The target is an Fe2OG dioxygenase domain-containing protein from Emiliania huxleyi.

Target sequence: MRAQPGDWGDPSSPLRVRCIELHSYSRGGGLLEAAHRDNGSVLTLSVLLSAPGREHAGGEFVTYAEGAPVLHAAQGRGDALLFHSERLHNVCTVTRGVRRALVVELWAQAENGSDRFK

Starting minibinder sequence: MRRLRRFPYPFEWEVEDGELRIYVEGGERFRLEETEDGWEIVPDADALESPEEYVEAIIEFVEAFRRFLAEAREEYPEEFPDRDPVLVLVRLR

The two are predicted to dock like this:
């Protein structure tokens, strides 16, 4: 009775790419909008393209559990985090170098793939 | 750590600090390599020069994962809380 599918969507309805973005944050930059995908995306995949330590410092991906921040420092270059798009998240400020990430948002929208929101 | 093996991917999970973590072998499409840090998915496609091909393969994997999650929640409701998983680690190399 308590089992629920969660907000990962109806598995009988296929997901489609909503948008694909390449994010580059130099020193002082970061993702400041934890809710930048509150507009109906279902899943977000964030692939780190730069190597922590060698190519950038800072820039850790952050989610929140019970209001407390959780840093995902184990993500290396080529690693991806897959999470529910409306889950609160953040990226710590980049303190050195350039952090690059490929961000893909997926949604259940049935219409053909025009990006309606940017 | 537990497993559910009726999918093309051997999904495993654990609950740590109140967060459900799911680990996954990518199958033939994405090879899964065991490392000291856990499990990594290695794509069978060429590198990042063709991100559209990577994204399409990842979408197929994500759809299989969504079906796993829906079935796991129905079969193991006490082990799968009503919140979504916070981490799925996929290594693209």
């Amino acid at each position: 009775m308590r089992a629920q599918p969660g907000d990962w969507g109806d598995p009988s309805s296929p997901l489609r790419v909503r948008c694909i973005e390449l994010h580059s944050y130099s020193r002082g930059g970061g993702l400041l909008e934890a809710a930048h995908r509150d507009n109906g995306s279902v899943l977000t995949l964030s692939v780190l393209l730069s190597a922590p330590g060698r190519e950038h410092a800072g820039g850790e991906f952050v989610t929140y559990a019970e209001g407390a921040p959780v840093l995902h420092a184990a993500q290396g270059r080529g690693d991806a985090l897959l999470f529910h798009s409306e889950r609160l998240h953040n990226v710590c400020t980049v303190t050195r170098g350039v952090r690059r990430a490929l961000v893909v948002e997926l949604w259940a929208q049935a219409e053909n793939g025009s990006d309606r929101f940017k | 750590m537990r497993r559910l093996r009726r999918f093309p991917y051997p999904f495993e999970w654990e609950v740590e600090d109140g967060e459900l973590r799911i680990y996954v072998e990518g199958g033939e499409r994405f090879r899964l390599e065991e490392t000291e840090d856990g499990w990594e998915i290695v794509p069978d496609a060429d590198a990042l020069e063709s991100p559209e091909e990577y994204v399409e393969a990842i979408i197929e994997f994500v759809e299989a994962f969504r079906r796993f999650l829906a079935e796991a929640r129905e079969e193991y409701p006490e082990e799968f809380p009503d919140r979504d998983p916070v981490l799925v680690l996929v290594r693209l190399r």

Every structure and outcome here is a computed view of the interface, and none is a laboratory measurement.

## Trial 1: E63T+V86E

E63T shortens a side chain in the binder's first helix, and V86E puts a charge in a loop. The starting design has no reliable placement on the target, so the old contacts are unknown. The pair ranks worse. The variant is not reliably placed either, and neither substitution can be singled out.

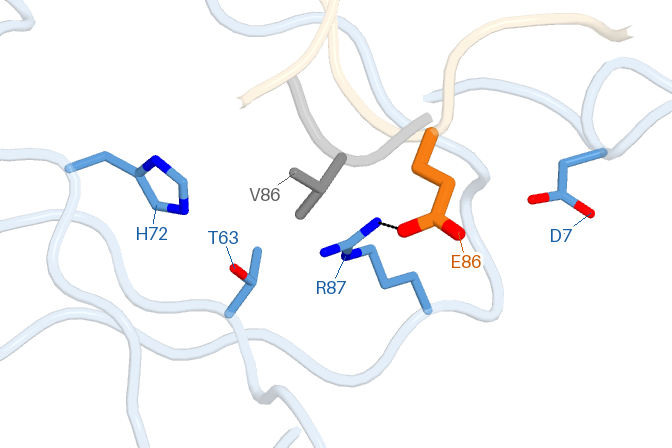
V86E near target D7, T63, H72 and R87, with the old side chain gray, the new one orange and target residues blue. Here and below, any dashes link polar atoms that lie close in one sampled model; the text counts only contacts that most of the models share.

## Trial 2: E63S

Binder E63, its contacts still unknown, becomes a small serine. The ranking is essentially unchanged. S63 makes no consistent contact with the target, and the starting sequence remains the working design.

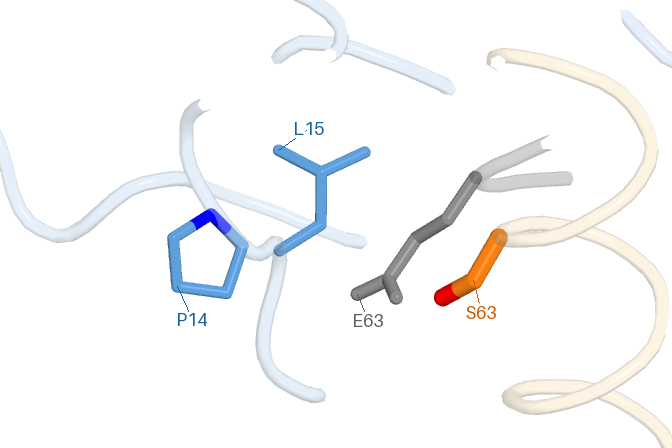
E63S with target P14 and L15.

## Trial 3: I22V

I22V trims a methyl group from the binder's second strand, where no contacts can yet be assigned. The calculation favors it, and it enters the working design. V22 has no stable contact with the target, so any benefit is probably indirect, perhaps through the binder's own packing.

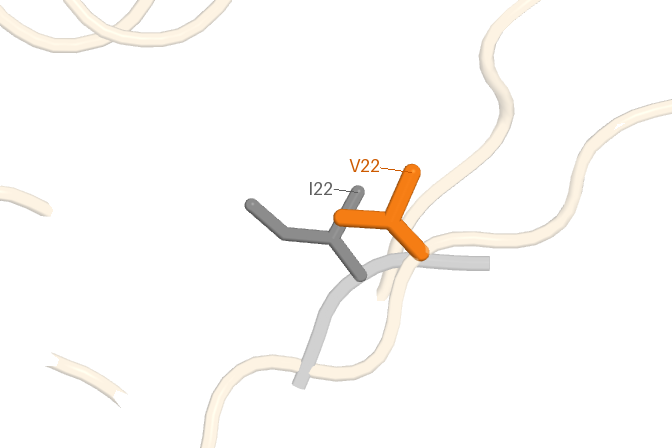
I22V, with the old binder laid onto the new pose and no target residue close enough to draw.

## Trial 4: P43F+P51L

Binder prolines in the fourth strand and first helix give way to larger hydrophobic residues. Neither proline has a lasting target contact. The pair ranks better and is carried forward.

F43 stays off the interface, while L51 lies against target L49 and L102. The pose shifts: binder Y54 moves from target L102 to V47 and hydrogen-bonds to the G78 backbone, binder I59 trades target V17 for L106, and binder L32 leaves target L49. Leucine plausibly reaches a hydrophobic patch that proline cannot, though this trial does not separate the substitutions.

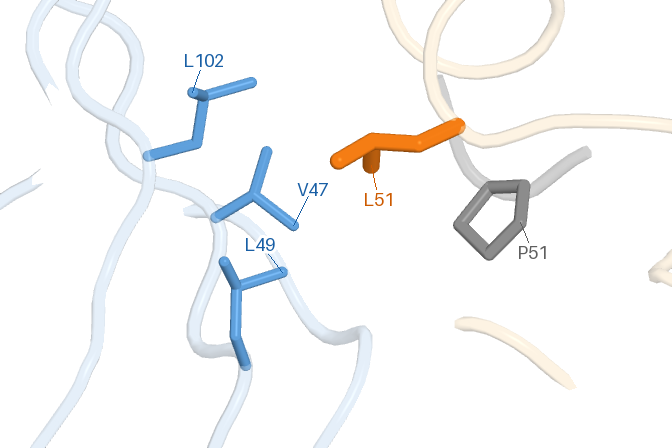
P51L with target V47, L49 and L102, the old binder laid onto the new pose.

## Trial 5: G27E

Binder G27, in the third strand, has no regular partner on the target. With glutamate there, the design ranks far better, and the substitution is kept.

E27 has no such partner either. Elsewhere, binder D37 comes to rest against target H72, and binder E63 leaves target P14. Replacing a flexible glycine may steady the strand, but the contacts do not explain so large a gain.

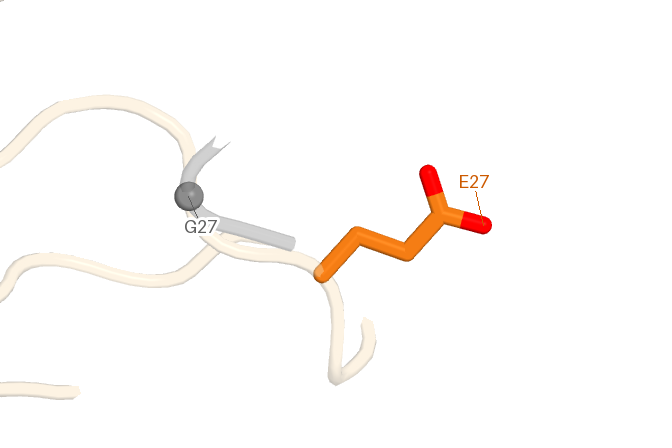
G27E, with the old binder laid onto the new pose and no target residue within drawing range.

## Trial 6: A70R+V86E

In the working design, the binder's helix residue A70 touches target P11, and its loop residue V86 lies against target R87. Charging both is strongly disfavored by the calculation.

R70 retains P11 and adds a salt bridge to target D10, while E86 only grazes target D7, R87 and nearby residues. Binder D37 loses its hydrogen bond and packing with target H72, and binder V88 comes away from target L82. These losses may outweigh the salt bridge, but either substitution could be responsible.

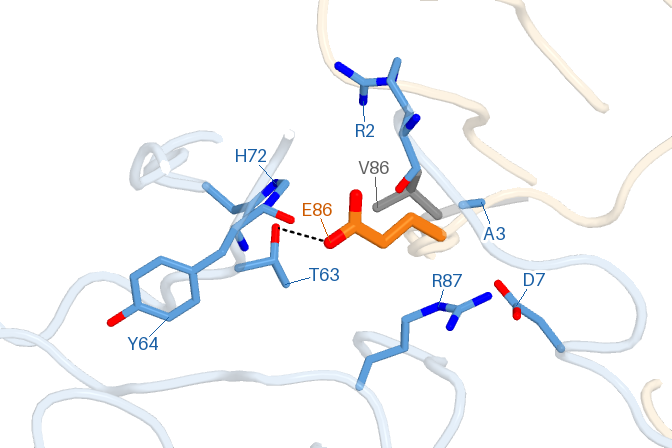
V86E among target R2, A3, D7, T63, Y64, H72 and R87.

## Trial 7: V86E

Now binder V86, the neighbor of target R87, is changed alone. The design ranks far worse, so this substitution needs no help from A70R to do harm.

E86 forms a salt bridge and a backbone hydrogen bond with R87, but it also sits close to the like charge of target D7. Binder D84 loses its packing against D7, and binder D37 releases target H72. An acid here probably unsettles the loop more than pairing with arginine can repay.

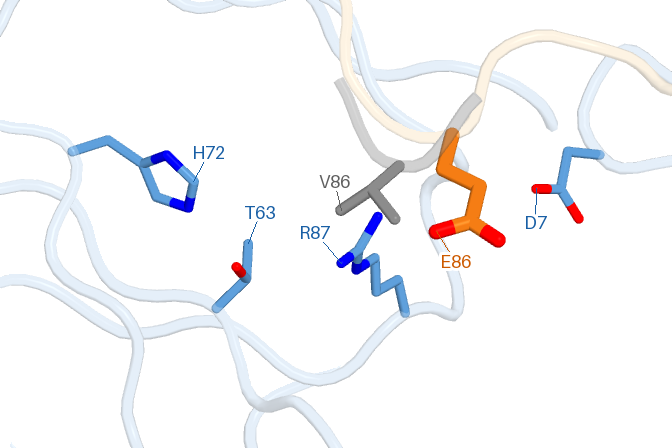
V86E with target D7, T63, H72 and R87.

## Trial 8: D82Q+R91F

The binder's loop residue D82 brushes target P5 and G6. Its R91, in the fifth strand, forms a salt bridge with target D79 and a hydrogen bond to the A74 backbone. The calculation strongly disfavors replacing the two.

Q82 makes no persistent contact, and F91 merely leans on D79. Binder D37 and L87 both lose target H72. A phenyl ring cannot supply arginine's charge or hydrogen bonding, a likely cost, although D82Q may contribute.

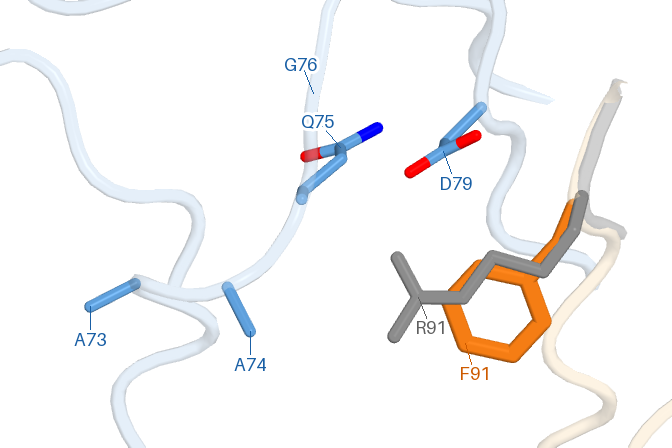
R91F with target A73, A74, Q75, G76 and D79.

## Trial 9: D46E

D46E adds a methylene to a binder loop residue with no stable target contact. The variant ranks far worse. E46 is also off the interface, while binder D37 loses its hydrogen bond to target H72 and binder P85 gains a backbone one to target W8. Aspartate may help shape its loop, but the contacts leave the size of the drop unexplained.

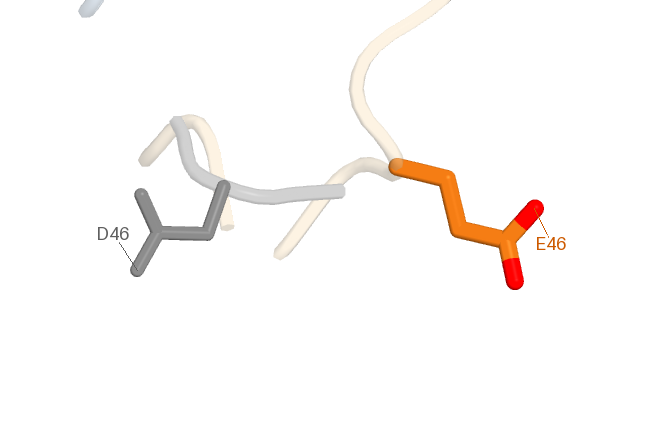
D46E, with the old binder laid onto the new pose and no target residue near enough to show.

## Trial 10: V90N

Binder V90, in the fifth strand, rests against target A80 and pairs with it through a backbone hydrogen bond. Asparagine here is heavily disfavored, and the binder no longer has a dependable placement. Valine is hydrophobic and suits strands, whereas asparagine is polar and a poor strand former, so pairing and packing may both suffer.

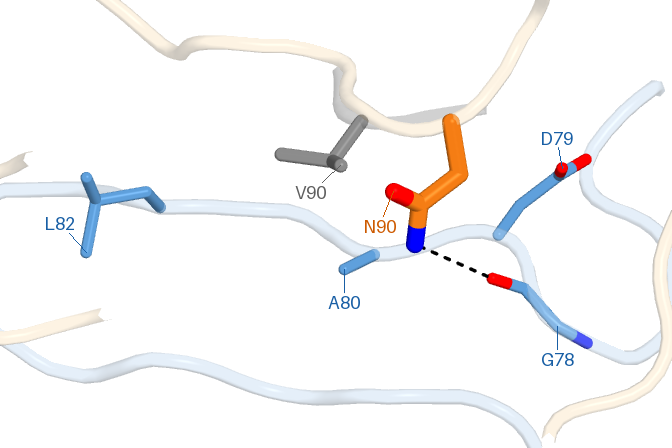
V90N with target G78, D79, A80 and L82.

## Trial 11: R66I+R73Y

Both substitutions replace arginines in the binder's first helix. R66 hydrogen-bonds to the backbone of target W8 and D10 and lies along W8, P11 and L15, while R73 has no consistent contact. The pair ranks far worse.

The model can no longer position the binder with confidence. Losing R66 is the likelier cause, since isoleucine has neither its reach nor its side-chain hydrogen bonds, but R73Y is not ruled out.

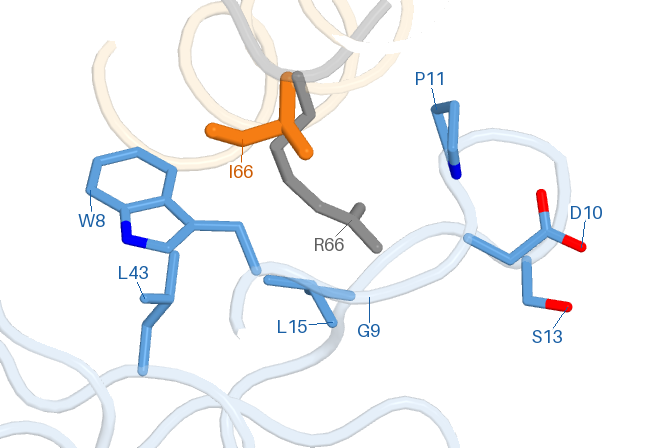
R66I with target W8, G9, D10, P11, S13, L15 and L43, the variant laid onto the earlier design's pose.

## Trial 12: L51S

Binder L51 nestles against target L49 and L102. Swapping it for serine is strongly disfavored by the calculation. S51 holds neither leucine, and new contacts elsewhere, such as binder L87 with target F61, do not compensate. This isolated change suggests that the patch needs a sizable hydrophobic side chain.

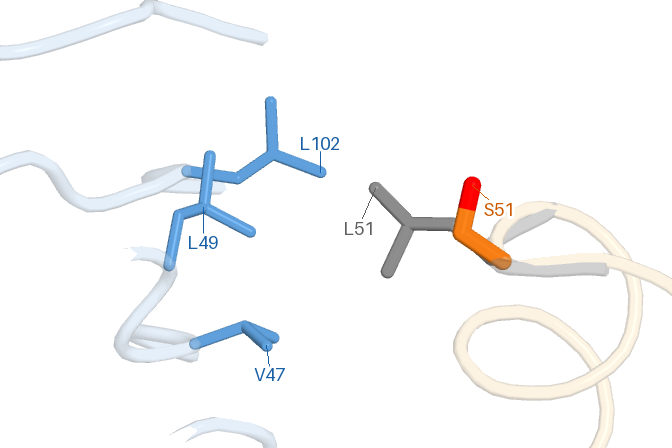
L51S with target V47, L49 and L102.

## Trial 13: L51P+L87I

L51P restores the starting proline in place of the leucine that meets target L49 and L102. L87I reshapes a binder strand residue that touches target H72, L81 and F83. Together they rank far worse.

P51 loses the leucine patch, and I87 keeps H72 and L81 but exchanges F83 for target F61. Binder E40 takes over hydrogen bonding to H72 from D37. The loss at position 51 could account for the result, as with serine, so the effect of L87I remains open.

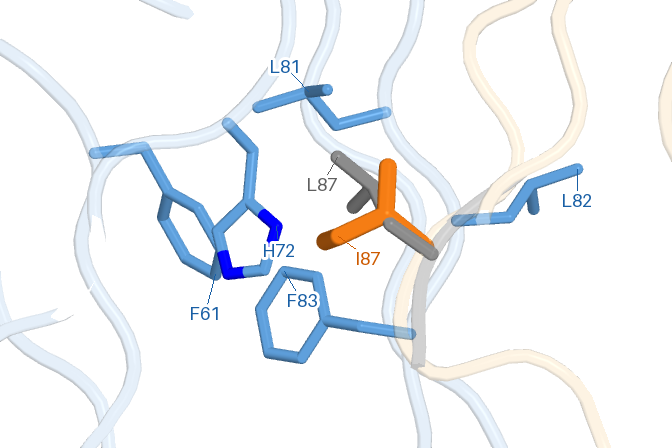
L87I with target F61, H72, L81, L82 and F83.

## Trial 14: V90K

A long, charged lysine replaces binder V90, the strand partner of target A80. The calculation disfavors it by a wide margin.

K90 touches target D79 without a salt bridge, and the pairing with A80 disappears. The pose shifts, with binder D37 moving from target H72 to a salt bridge with target R87, and binder Y54 losing its hydrogen bond to target G78. As with asparagine, a polar residue seems unable to hold this strand in place.

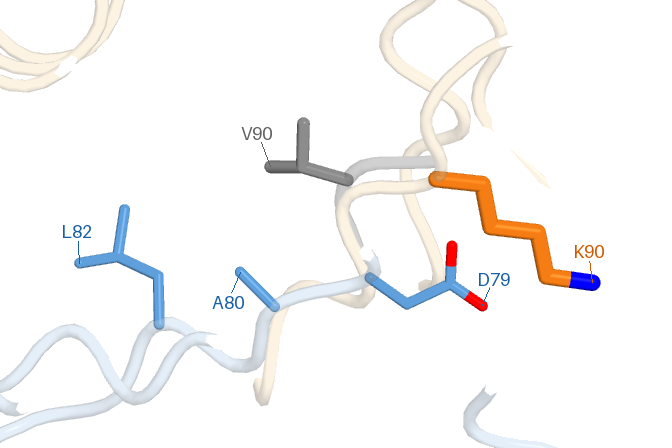
V90K with target D79, A80 and L82.

## Trial 15: R67H

Binder R67, on the first helix, only skims target P11. Histidine ranks about the same and is not carried forward. Its ring sits more fully against P11, but this peripheral contact appears to matter little.

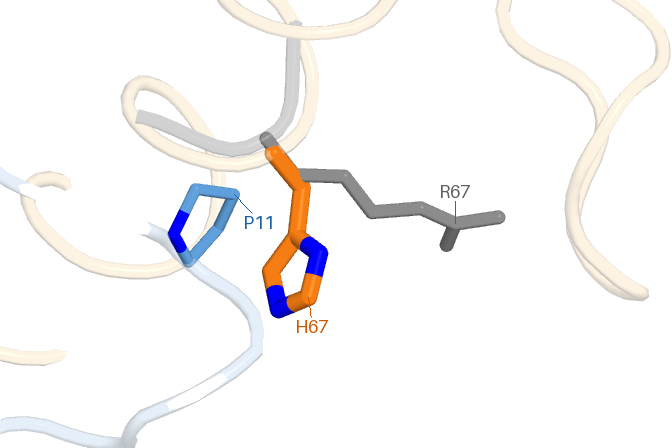
R67H beside target P11.

## Trial 16: D37E+L51V

D37E lengthens the binder loop residue that hydrogen-bonds to and lies against target H72. L51V shortens the side chain meeting target L49 and L102. The combination ranks worse.

E37 makes only glancing contact with H72, which binder L87 also leaves, and V51 just reaches L102. Each substitution keeps its chemical class, so side-chain length probably matters, though their shares cannot be separated.

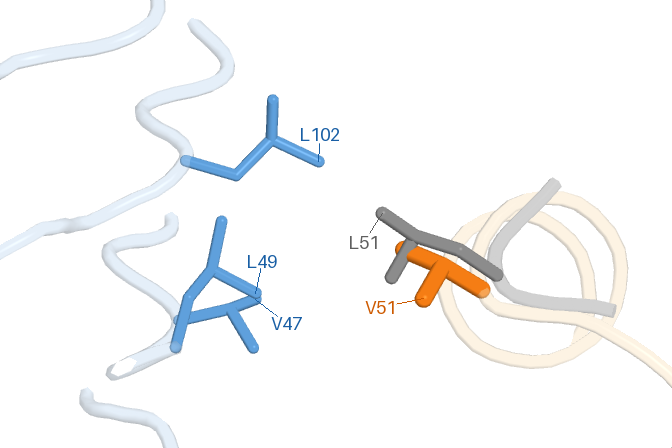
L51V with target V47, L49 and L102.

## Trial 17: I58D

Binder I58 projects from the first helix onto target L45 and L82. Aspartate in its place ranks far worse, and no trustworthy placement remains. The likely reason is that it removes hydrophobic packing and would bury a charge against the target's leucines.

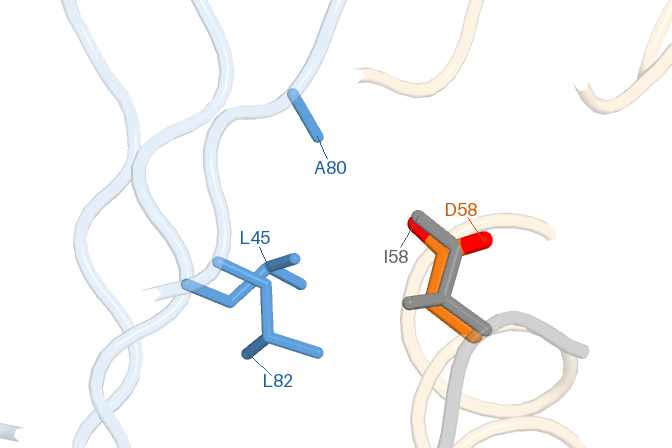
I58D with target L45, A80 and L82.

## Trial 18: I58R

Binder I58, against target L45 and L82, now becomes arginine. This too is strongly disfavored by the calculation.

R58 still touches L45, perhaps through its aliphatic stem, but loses L82. The pose shifts, separating binder L51 from target L49 and binder D37 from target H72. Charge of either sign appears to suit this site poorly.

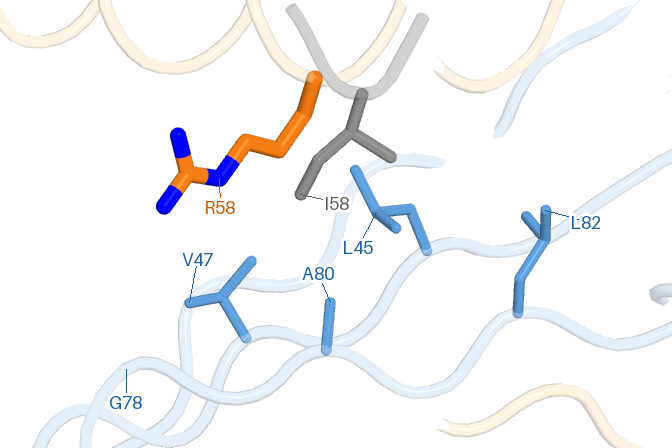
I58R with target L45, V47, G78, A80 and L82.

## What the predictions favor

The best design carries I22V+G27E+P43F+P51L. It ranks far better than the start and has a confidently predicted interface.

Final sequence: MRRLRRFPYPFEWEVEDGELRVYVEGEERFRLEETEDGWEIVFDADALESLEEYVEAIIEFVEAFRRFLAEAREEYPEEFPDRDPVLVLVRLR

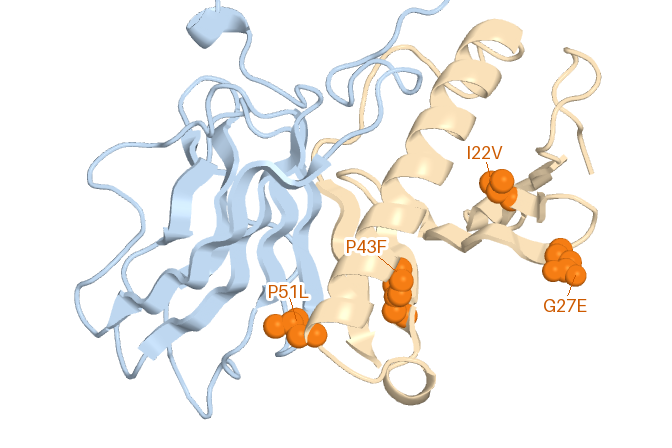
The final complex, with the target pale blue, the binder pale orange and side chains that differ from the start as orange spheres.

The predictions favor a hydrophobic helix face across the target's strands. Binder L51 covers target L49 and L102, and binder I58 covers target L45 and L82, with Y54, I59, F61 and V62 extending that face. Further along, binder R66 offers a long hydrogen-bond donor to the backbone of target W8 and D10, though it was never changed alone.

They also favor a binder strand paired with the target's, with V88 at target L82, a compact hydrophobic V90 at target A80, and positively charged R91 at target D79. In the binder's loops, the preferred arrangement has uncharged V86 beside target R87 and the short acid D37 at target H72, a contact lost in many poorly ranked variants.

The changes to avoid are a small side chain at binder position 51, charge at 58, polar residues at 90 and glutamate at 86, even when a new salt bridge results. Away from the interface, the calculation prefers V22, E27 and D46 in the binder, so a position without target contacts is not necessarily free to change.